# Designing an antibody Fv against ferrous iron transport protein A

The target was ferrous iron transport protein A from Spirochaetota.

Target sequence: MSLEALEKGKRAVVARIEGGLYAREKLLELGVVPGVPVRKLQGGRNGTVLVEVLGSQVMIGHGLAAKVMLG

Starting Fv, numbered sequentially along each chain: VH: EVQLVESGAEVKKPGSSVKVSCMASGGTFRTSIFSWVRQAPGQGLEWMGGILITRGTANYAQKFQGRVTITADASTSTVYMELSSLRSEDTAVYYCARIPDLYSDPTWVLGMGVWGQGTTVTVSS VL: QSALTQPASLSGSPGQSITISCSGSSSDVGSLKLLSWYQQHPGKAPKLIIYDVSNRPSGVSDRLSGSKSGTTASLTISGLQAEDEADYYCSSLAGAFATVFGGGTKLTVL

Every structure and binding effect here was computed, not measured.

1. Think of heavy-chain p.Leu52Ile/p.Trp108Met as a predicted downgrade to binding. Leu52 had rested against target Val33, and Trp108 against target Ile17 and Pro34. Both replacements were hydrophobic but differently shaped, and the mutant could not be placed reliably. The starting design remained the reference, the design to beat.

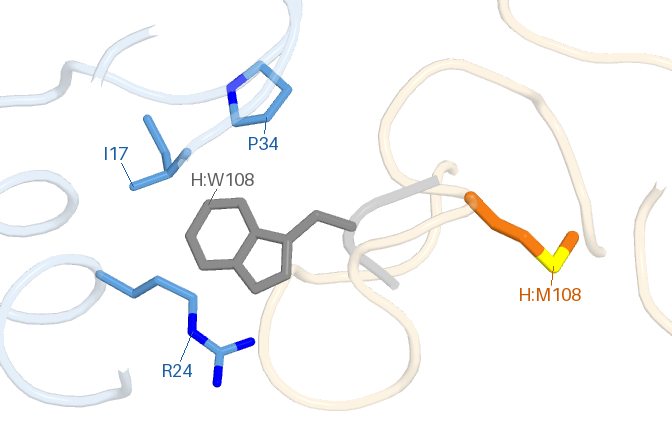
Heavy-chain p.Trp108Met on the earlier pose near target Ile17, Arg24 and Pro34, with the old side chain gray, the new orange and the target blue. The close-ups each come from a single predicted structure, whose polar contacts are dashed; the text follows the consensus of the predictions, so the two can differ.

2. In the mutant with heavy-chain p.Tyr103Phe/p.Ser104Tyr/p.Pro106Asp and light-chain p.Leu34Glu, predicted recognition of the target improved, making it the reference. The substituted sites did not explain this, since packing against target Glu25 and Ala15 faded. The pose shifted, however: heavy-chain Arg30 and Thr54 reached target Glu29, and heavy-chain Arg55 gained a hydrogen bond to the target Val53 backbone.

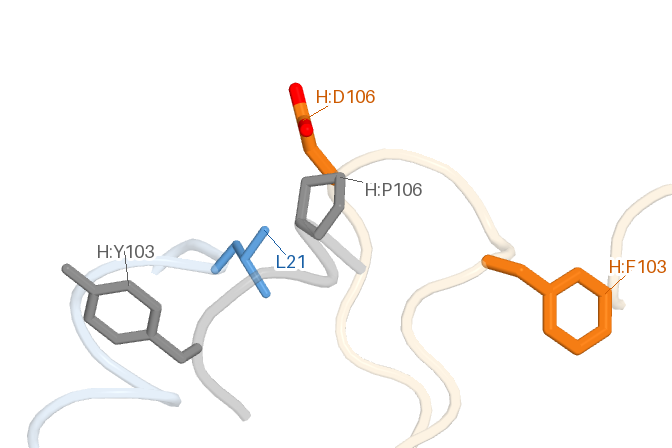
Heavy-chain p.Tyr103Phe/p.Pro106Asp on the new pose near target Leu21.

3. In this model, heavy-chain p.Ile33Val/p.Arg55Leu/p.Trp108Phe appeared to leave the antibody far worse at binding. Ile33 and Trp108 had both touched target Leu28, while Arg55 had hydrogen-bonded to target Ser56 and the backbone of Leu30, Val53 and Leu54. A leucine side chain cannot make those bonds, a plausible cost, though no trustworthy pose emerged.

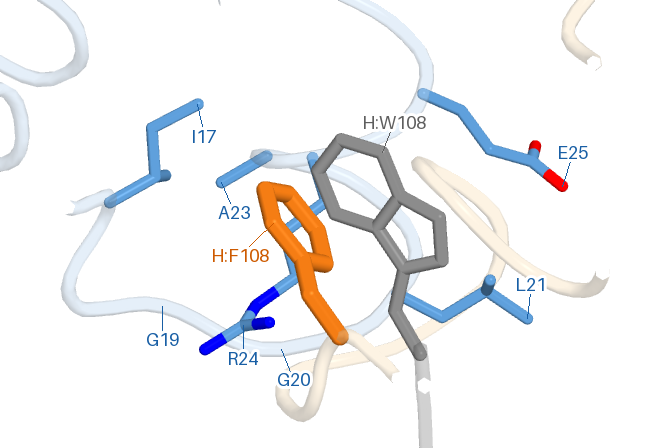
Heavy-chain p.Trp108Phe on the earlier pose near target Ile17 and Arg24.

4. Summary for heavy-chain p.Pro100Val/p.Trp108Phe: a predicted improvement, and the new reference. Phe108 kept tryptophan's contacts with target Ile17 and Arg24, traded Leu28 for Val33 and Pro34, and formed a backbone hydrogen bond with Ile17. Val100 made no lasting contact, but heavy-chain Asp101 gained a salt bridge to target Arg24, and heavy-chain Asp106 a backbone bond to target Gly19. Together the substitutions may have reseated CDR-H3.

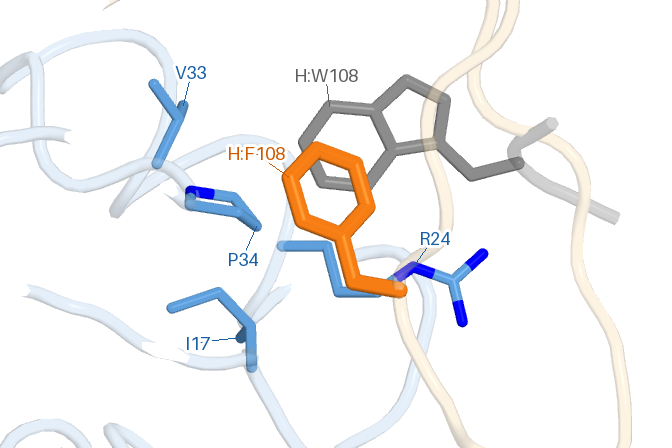
Heavy-chain p.Trp108Phe on the new pose with target Ile17, Arg24, Val33 and Pro34.

5. Heavy-chain p.Arg55Lys with light-chain p.Lys33Tyr amounted to a large predicted downgrade, with no dependable pose. Lys33 had made no stable contact, whereas Arg55 had bonded to several target residues. Lysine preserves the charge but lacks arginine's broad array of hydrogen-bond donors, which may have mattered here.

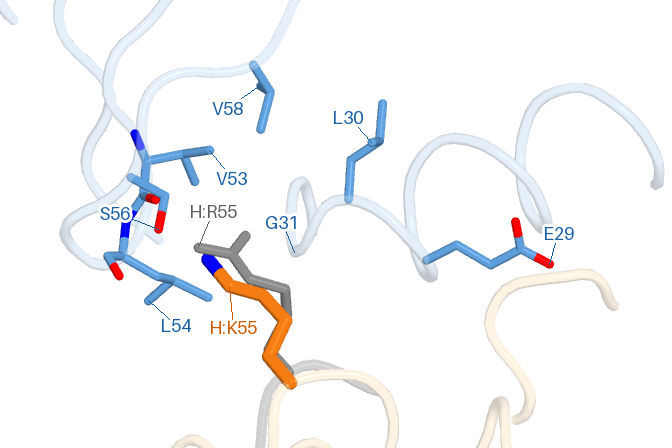
Heavy-chain p.Arg55Lys on the earlier pose near target Leu30, Val53, Leu54 and Ser56.

6. With heavy-chain p.Val109Thr and light-chain p.Lys33Tyr/p.Leu93Val, predicted recognition was far poorer than in the reference. Of the three original residues, only Leu93 had consistently touched the target, at Pro34 and Gly35. The shorter valine may not have reached them, but the mutant's placement was uncertain.

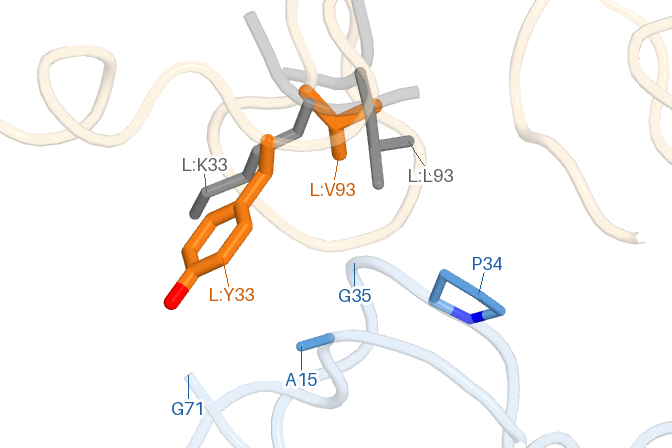
Light-chain p.Lys33Tyr/p.Leu93Val with target Ala15, Pro34, Gly35 and Gly71.

7. In the model, heavy-chain p.Thr54Ile with light-chain p.Lys33Tyr/p.Ala96Pro appeared to weaken binding. Ala96 had shared a backbone hydrogen bond with target Gly35 and leaned on Val36. Proline, which restricts the backbone and lacks an amide hydrogen, kept neither contact. The pose moved, Ile54 lost hold of target Glu29, and Tyr33 found no steady partner.

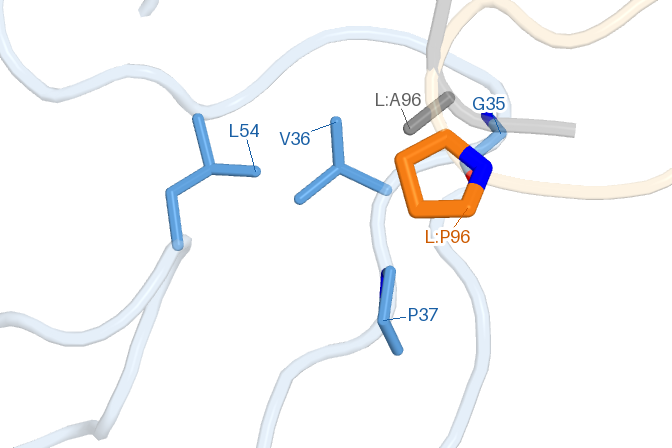
Light-chain p.Ala96Pro with target Gly35, Val36, Pro37 and Leu54.

8. Summary for heavy-chain p.Thr31Leu/p.Leu52Tyr: a major predicted setback. Thr31 had lain against target Glu29, while Leu52 had grazed target Leu28, Gly31 and Leu54. A tyrosine ring may have been too bulky there, though without a reliable pose this remained a guess.

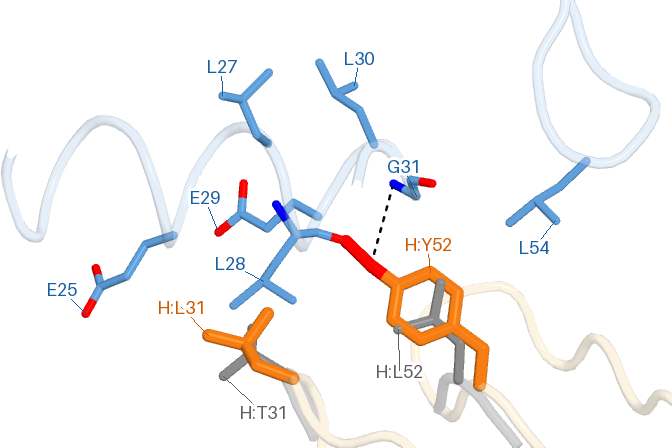
Heavy-chain p.Thr31Leu/p.Leu52Tyr with target Leu28, Glu29, Gly31 and Leu54.

9. Think of heavy-chain p.Thr31Leu/p.Val109Thr as a predicted upgrade, and both substitutions were carried forward. Where Thr31 had met only target Glu29, Leu31 spanned Glu25, Leu28 and Glu29 along one helix face. That wider packing may have offset the loss of the salt bridge to target Arg24 and the bond to Gly19. Thr109 made no persistent contact, although an indirect contribution was possible.

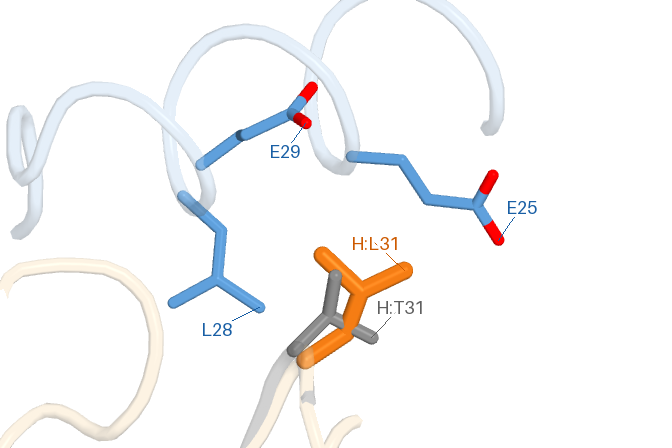
Heavy-chain p.Thr31Leu with target Glu25, Leu28 and Glu29.

10. In the mutant pairing heavy-chain p.Thr54Ile with light-chain p.Leu93Val, computed recognition was far poorer. Ile54 still touched target Glu29 but, lacking threonine's hydroxyl, lost the hydrogen bond to its backbone. Val93 only brushed target Gly35, where leucine had covered both Pro34 and Gly35. Heavy-chain Arg55 also let go of target Val53.

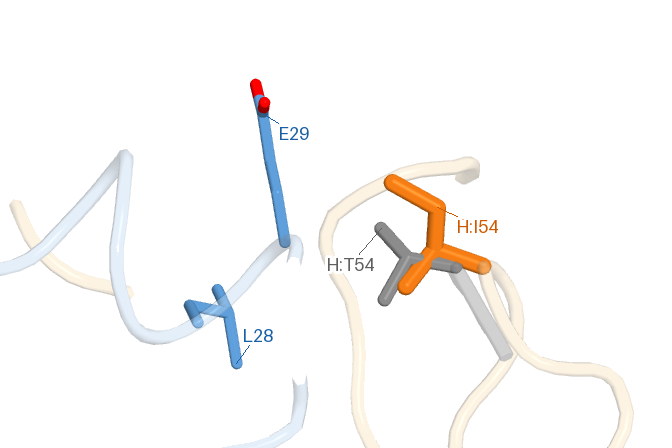
Heavy-chain p.Thr54Ile with target Leu28 and Glu29.

11. As modelled, heavy-chain p.Phe103Gln/p.Asp106Trp/p.Phe108Met appeared to leave the antibody better at binding, and this became the reference. Met108 touched fewer residues than phenylalanine but restored the backbone bond with target Ile17, which had lapsed. Trp106 bonded backbone to backbone with target Gly19, and heavy-chain Asp101 regained its salt bridge with target Arg24. Gln103 gave up contact with target Leu21. The polar contacts seemed to outweigh the lost packing.

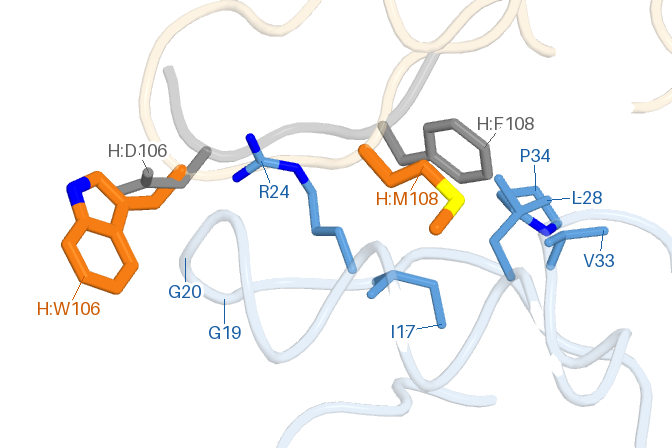
Heavy-chain p.Asp106Trp/p.Phe108Met with target Ile17, Gly19, Arg24 and Val33.

12. Summary for heavy-chain p.Thr54Ile/p.Met108Phe with light-chain p.Lys33Tyr: a large predicted setback. In a shifted pose, Phe108 left target Ile17 and Val33 for Glu25 and Leu28, while Tyr33 merely skimmed target Ala15. Hydrogen bonds to the target backbone at Ile17, Gly19, Glu29 and Val53 disappeared, along with the Arg24 salt bridge.

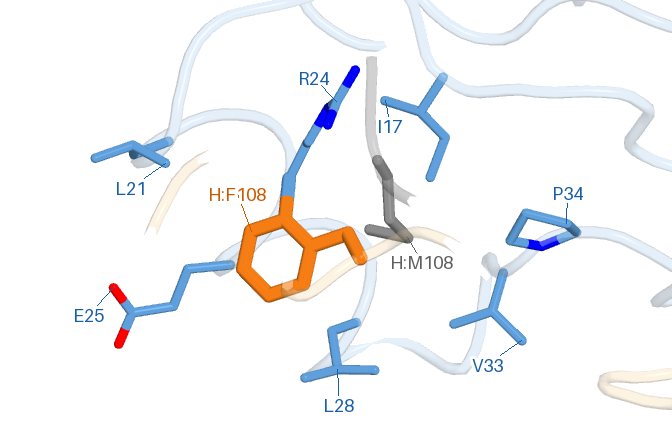
Heavy-chain p.Met108Phe with target Ile17, Arg24, Glu25 and Leu28.

13. Heavy-chain p.Thr54Ile/p.Met108Phe with light-chain p.Ala96Pro was a steep downgrade to predicted binding. Each site lost a hydrogen bond to the target backbone, at Glu29, Ile17 and Gly35 respectively. Heavy-chain Leu31 and Val100 gained packing on the target helix, apparently too little to compensate.

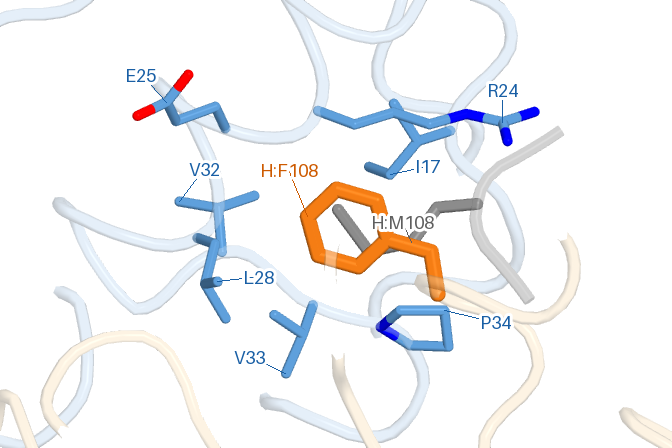
Heavy-chain p.Met108Phe with target Ile17, Arg24, Leu28 and Val33.

14. With heavy-chain p.Leu31Ile/p.Thr54Ile/p.Asp101Leu and light-chain p.Leu32Phe, modelled recognition fell far below the reference. Uncharged Leu101 exchanged the salt bridge to target Arg24 for contact with Leu28, and Ile54 again lost the bond to target Glu29. Ile31 added contact with target Glu25, while Phe32 found no regular partner. Hydrophobic contact seemed a poor substitute for these polar links.

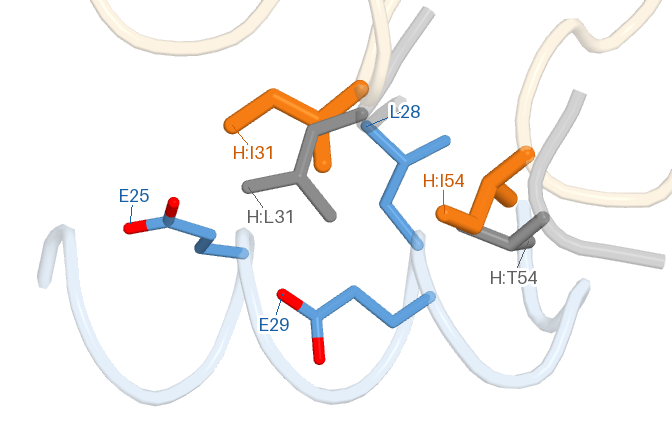
Heavy-chain p.Leu31Ile/p.Thr54Ile with target Glu25, Leu28 and Glu29.

15. In this model, heavy-chain p.Ile99Asp/p.Met108Phe with light-chain p.Leu93Val appeared to make binding much worse. Phe108 packed more widely than methionine but lacked the bond to target Ile17, and Val93 loosened its hold on target Pro34 and Gly35. Asp99 made no stable contact, though its charge may have disturbed nearby heavy-chain Asp101, whose salt bridge vanished.

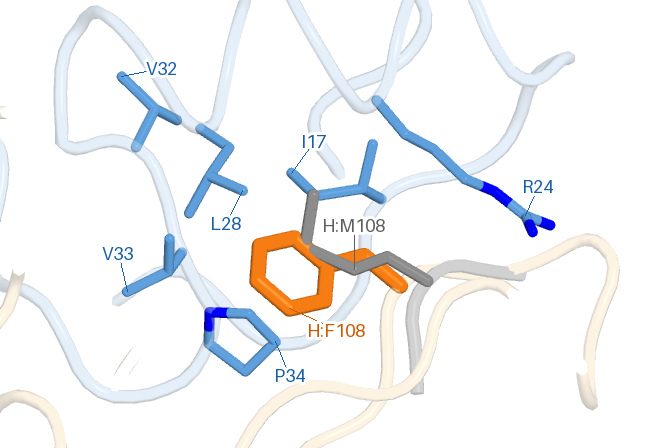
Heavy-chain p.Met108Phe with target Ile17, Arg24, Val33 and Pro34.

16. Summary for heavy-chain p.Met108Phe with light-chain p.Lys33Tyr: a severe predicted setback. Phe108 added target Leu28 and Pro34 but again lost the Ile17 backbone bond. Tyr33 only grazed target Gly71, and light-chain Glu34 slipped off target Pro34. Since phenylalanine had been part of an earlier gain, its fit probably depended on the surrounding loop.

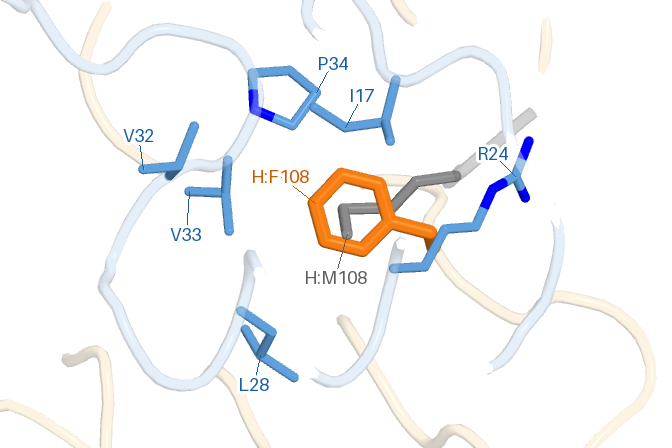
Heavy-chain p.Met108Phe with target Ile17, Leu28, Val33 and Pro34.

17. Think of heavy-chain p.Leu52Tyr/p.Arg55Asn/p.Trp106Leu as a large predicted downgrade. Arg55 had bonded to target Leu30, Val53 and Ser56, and Trp106 to target Gly19. Asparagine may have been too short and tyrosine too large, but no convincing pose was available to check this.

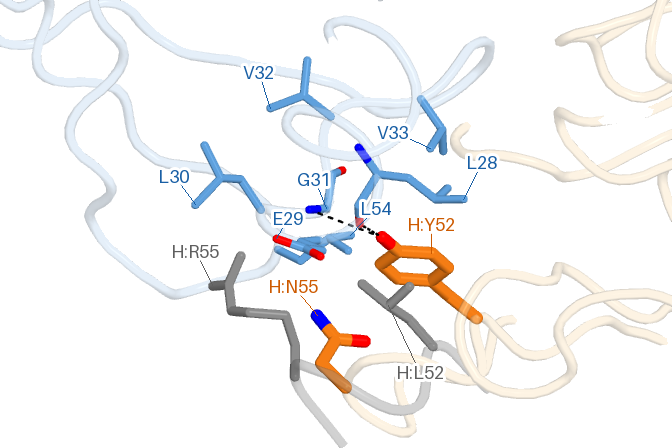
Heavy-chain p.Leu52Tyr/p.Arg55Asn with target Leu28, Leu30, Gly31 and Leu54.

Mutant 11 was the best overall, combining what was retained from mutants 2, 4 and 9 with its own substitutions. It was predicted to bind far better than the start, with a confidently modelled interface.

Final Fv: VH: EVQLVESGAEVKKPGSSVKVSCMASGGTFRLSIFSWVRQAPGQGLEWMGGILITRGTANYAQKFQGRVTITADASTSTVYMELSSLRSEDTAVYYCARIVDLQYDWTMTLGMGVWGQGTTVTVSS VL: QSALTQPASLSGSPGQSITISCSGSSSDVGSLKELSWYQQHPGKAPKLIIYDVSNRPSGVSDRLSGSKSGTTASLTISGLQAEDEADYYCSSLAGAFATVFGGGTKLTVL

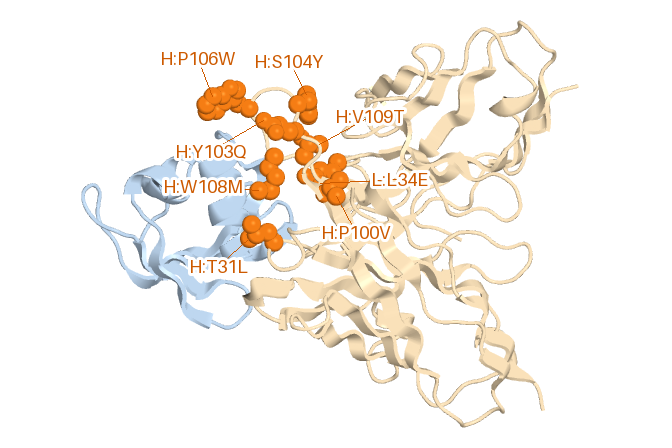
The final complex, with the target pale blue, the antibody pale orange and side chains that differ from the start as orange spheres.

The predictions favored hydrogen bonds to the target's backbone, supported by hydrophobic packing. In CDR-H3, that meant a flexible hydrophobic Met108 at target Ile17, the Trp106 backbone at target Gly19, and an acidic Asp101 facing target Arg24. Elsewhere on the heavy chain, it meant a long, donor-rich Arg55 reaching target Leu30, Val53 and Ser56, with basic Arg30, aliphatic Leu31 and hydroxyl-bearing Thr54 around target Glu29. Light-chain Leu93, small Ala96 and aromatic Phe97 covered the target from Val33 to Val36.

The predictions disfavored mutants that replaced heavy-chain Leu52, Thr54, Arg55 or Asp101, returned Phe108 to the final loop, or carried light-chain Tyr33, Val93 or Pro96. No substitution was tested alone, so individual blame remained an inference, but the pattern argued against giving up several polar contacts for a little more packing.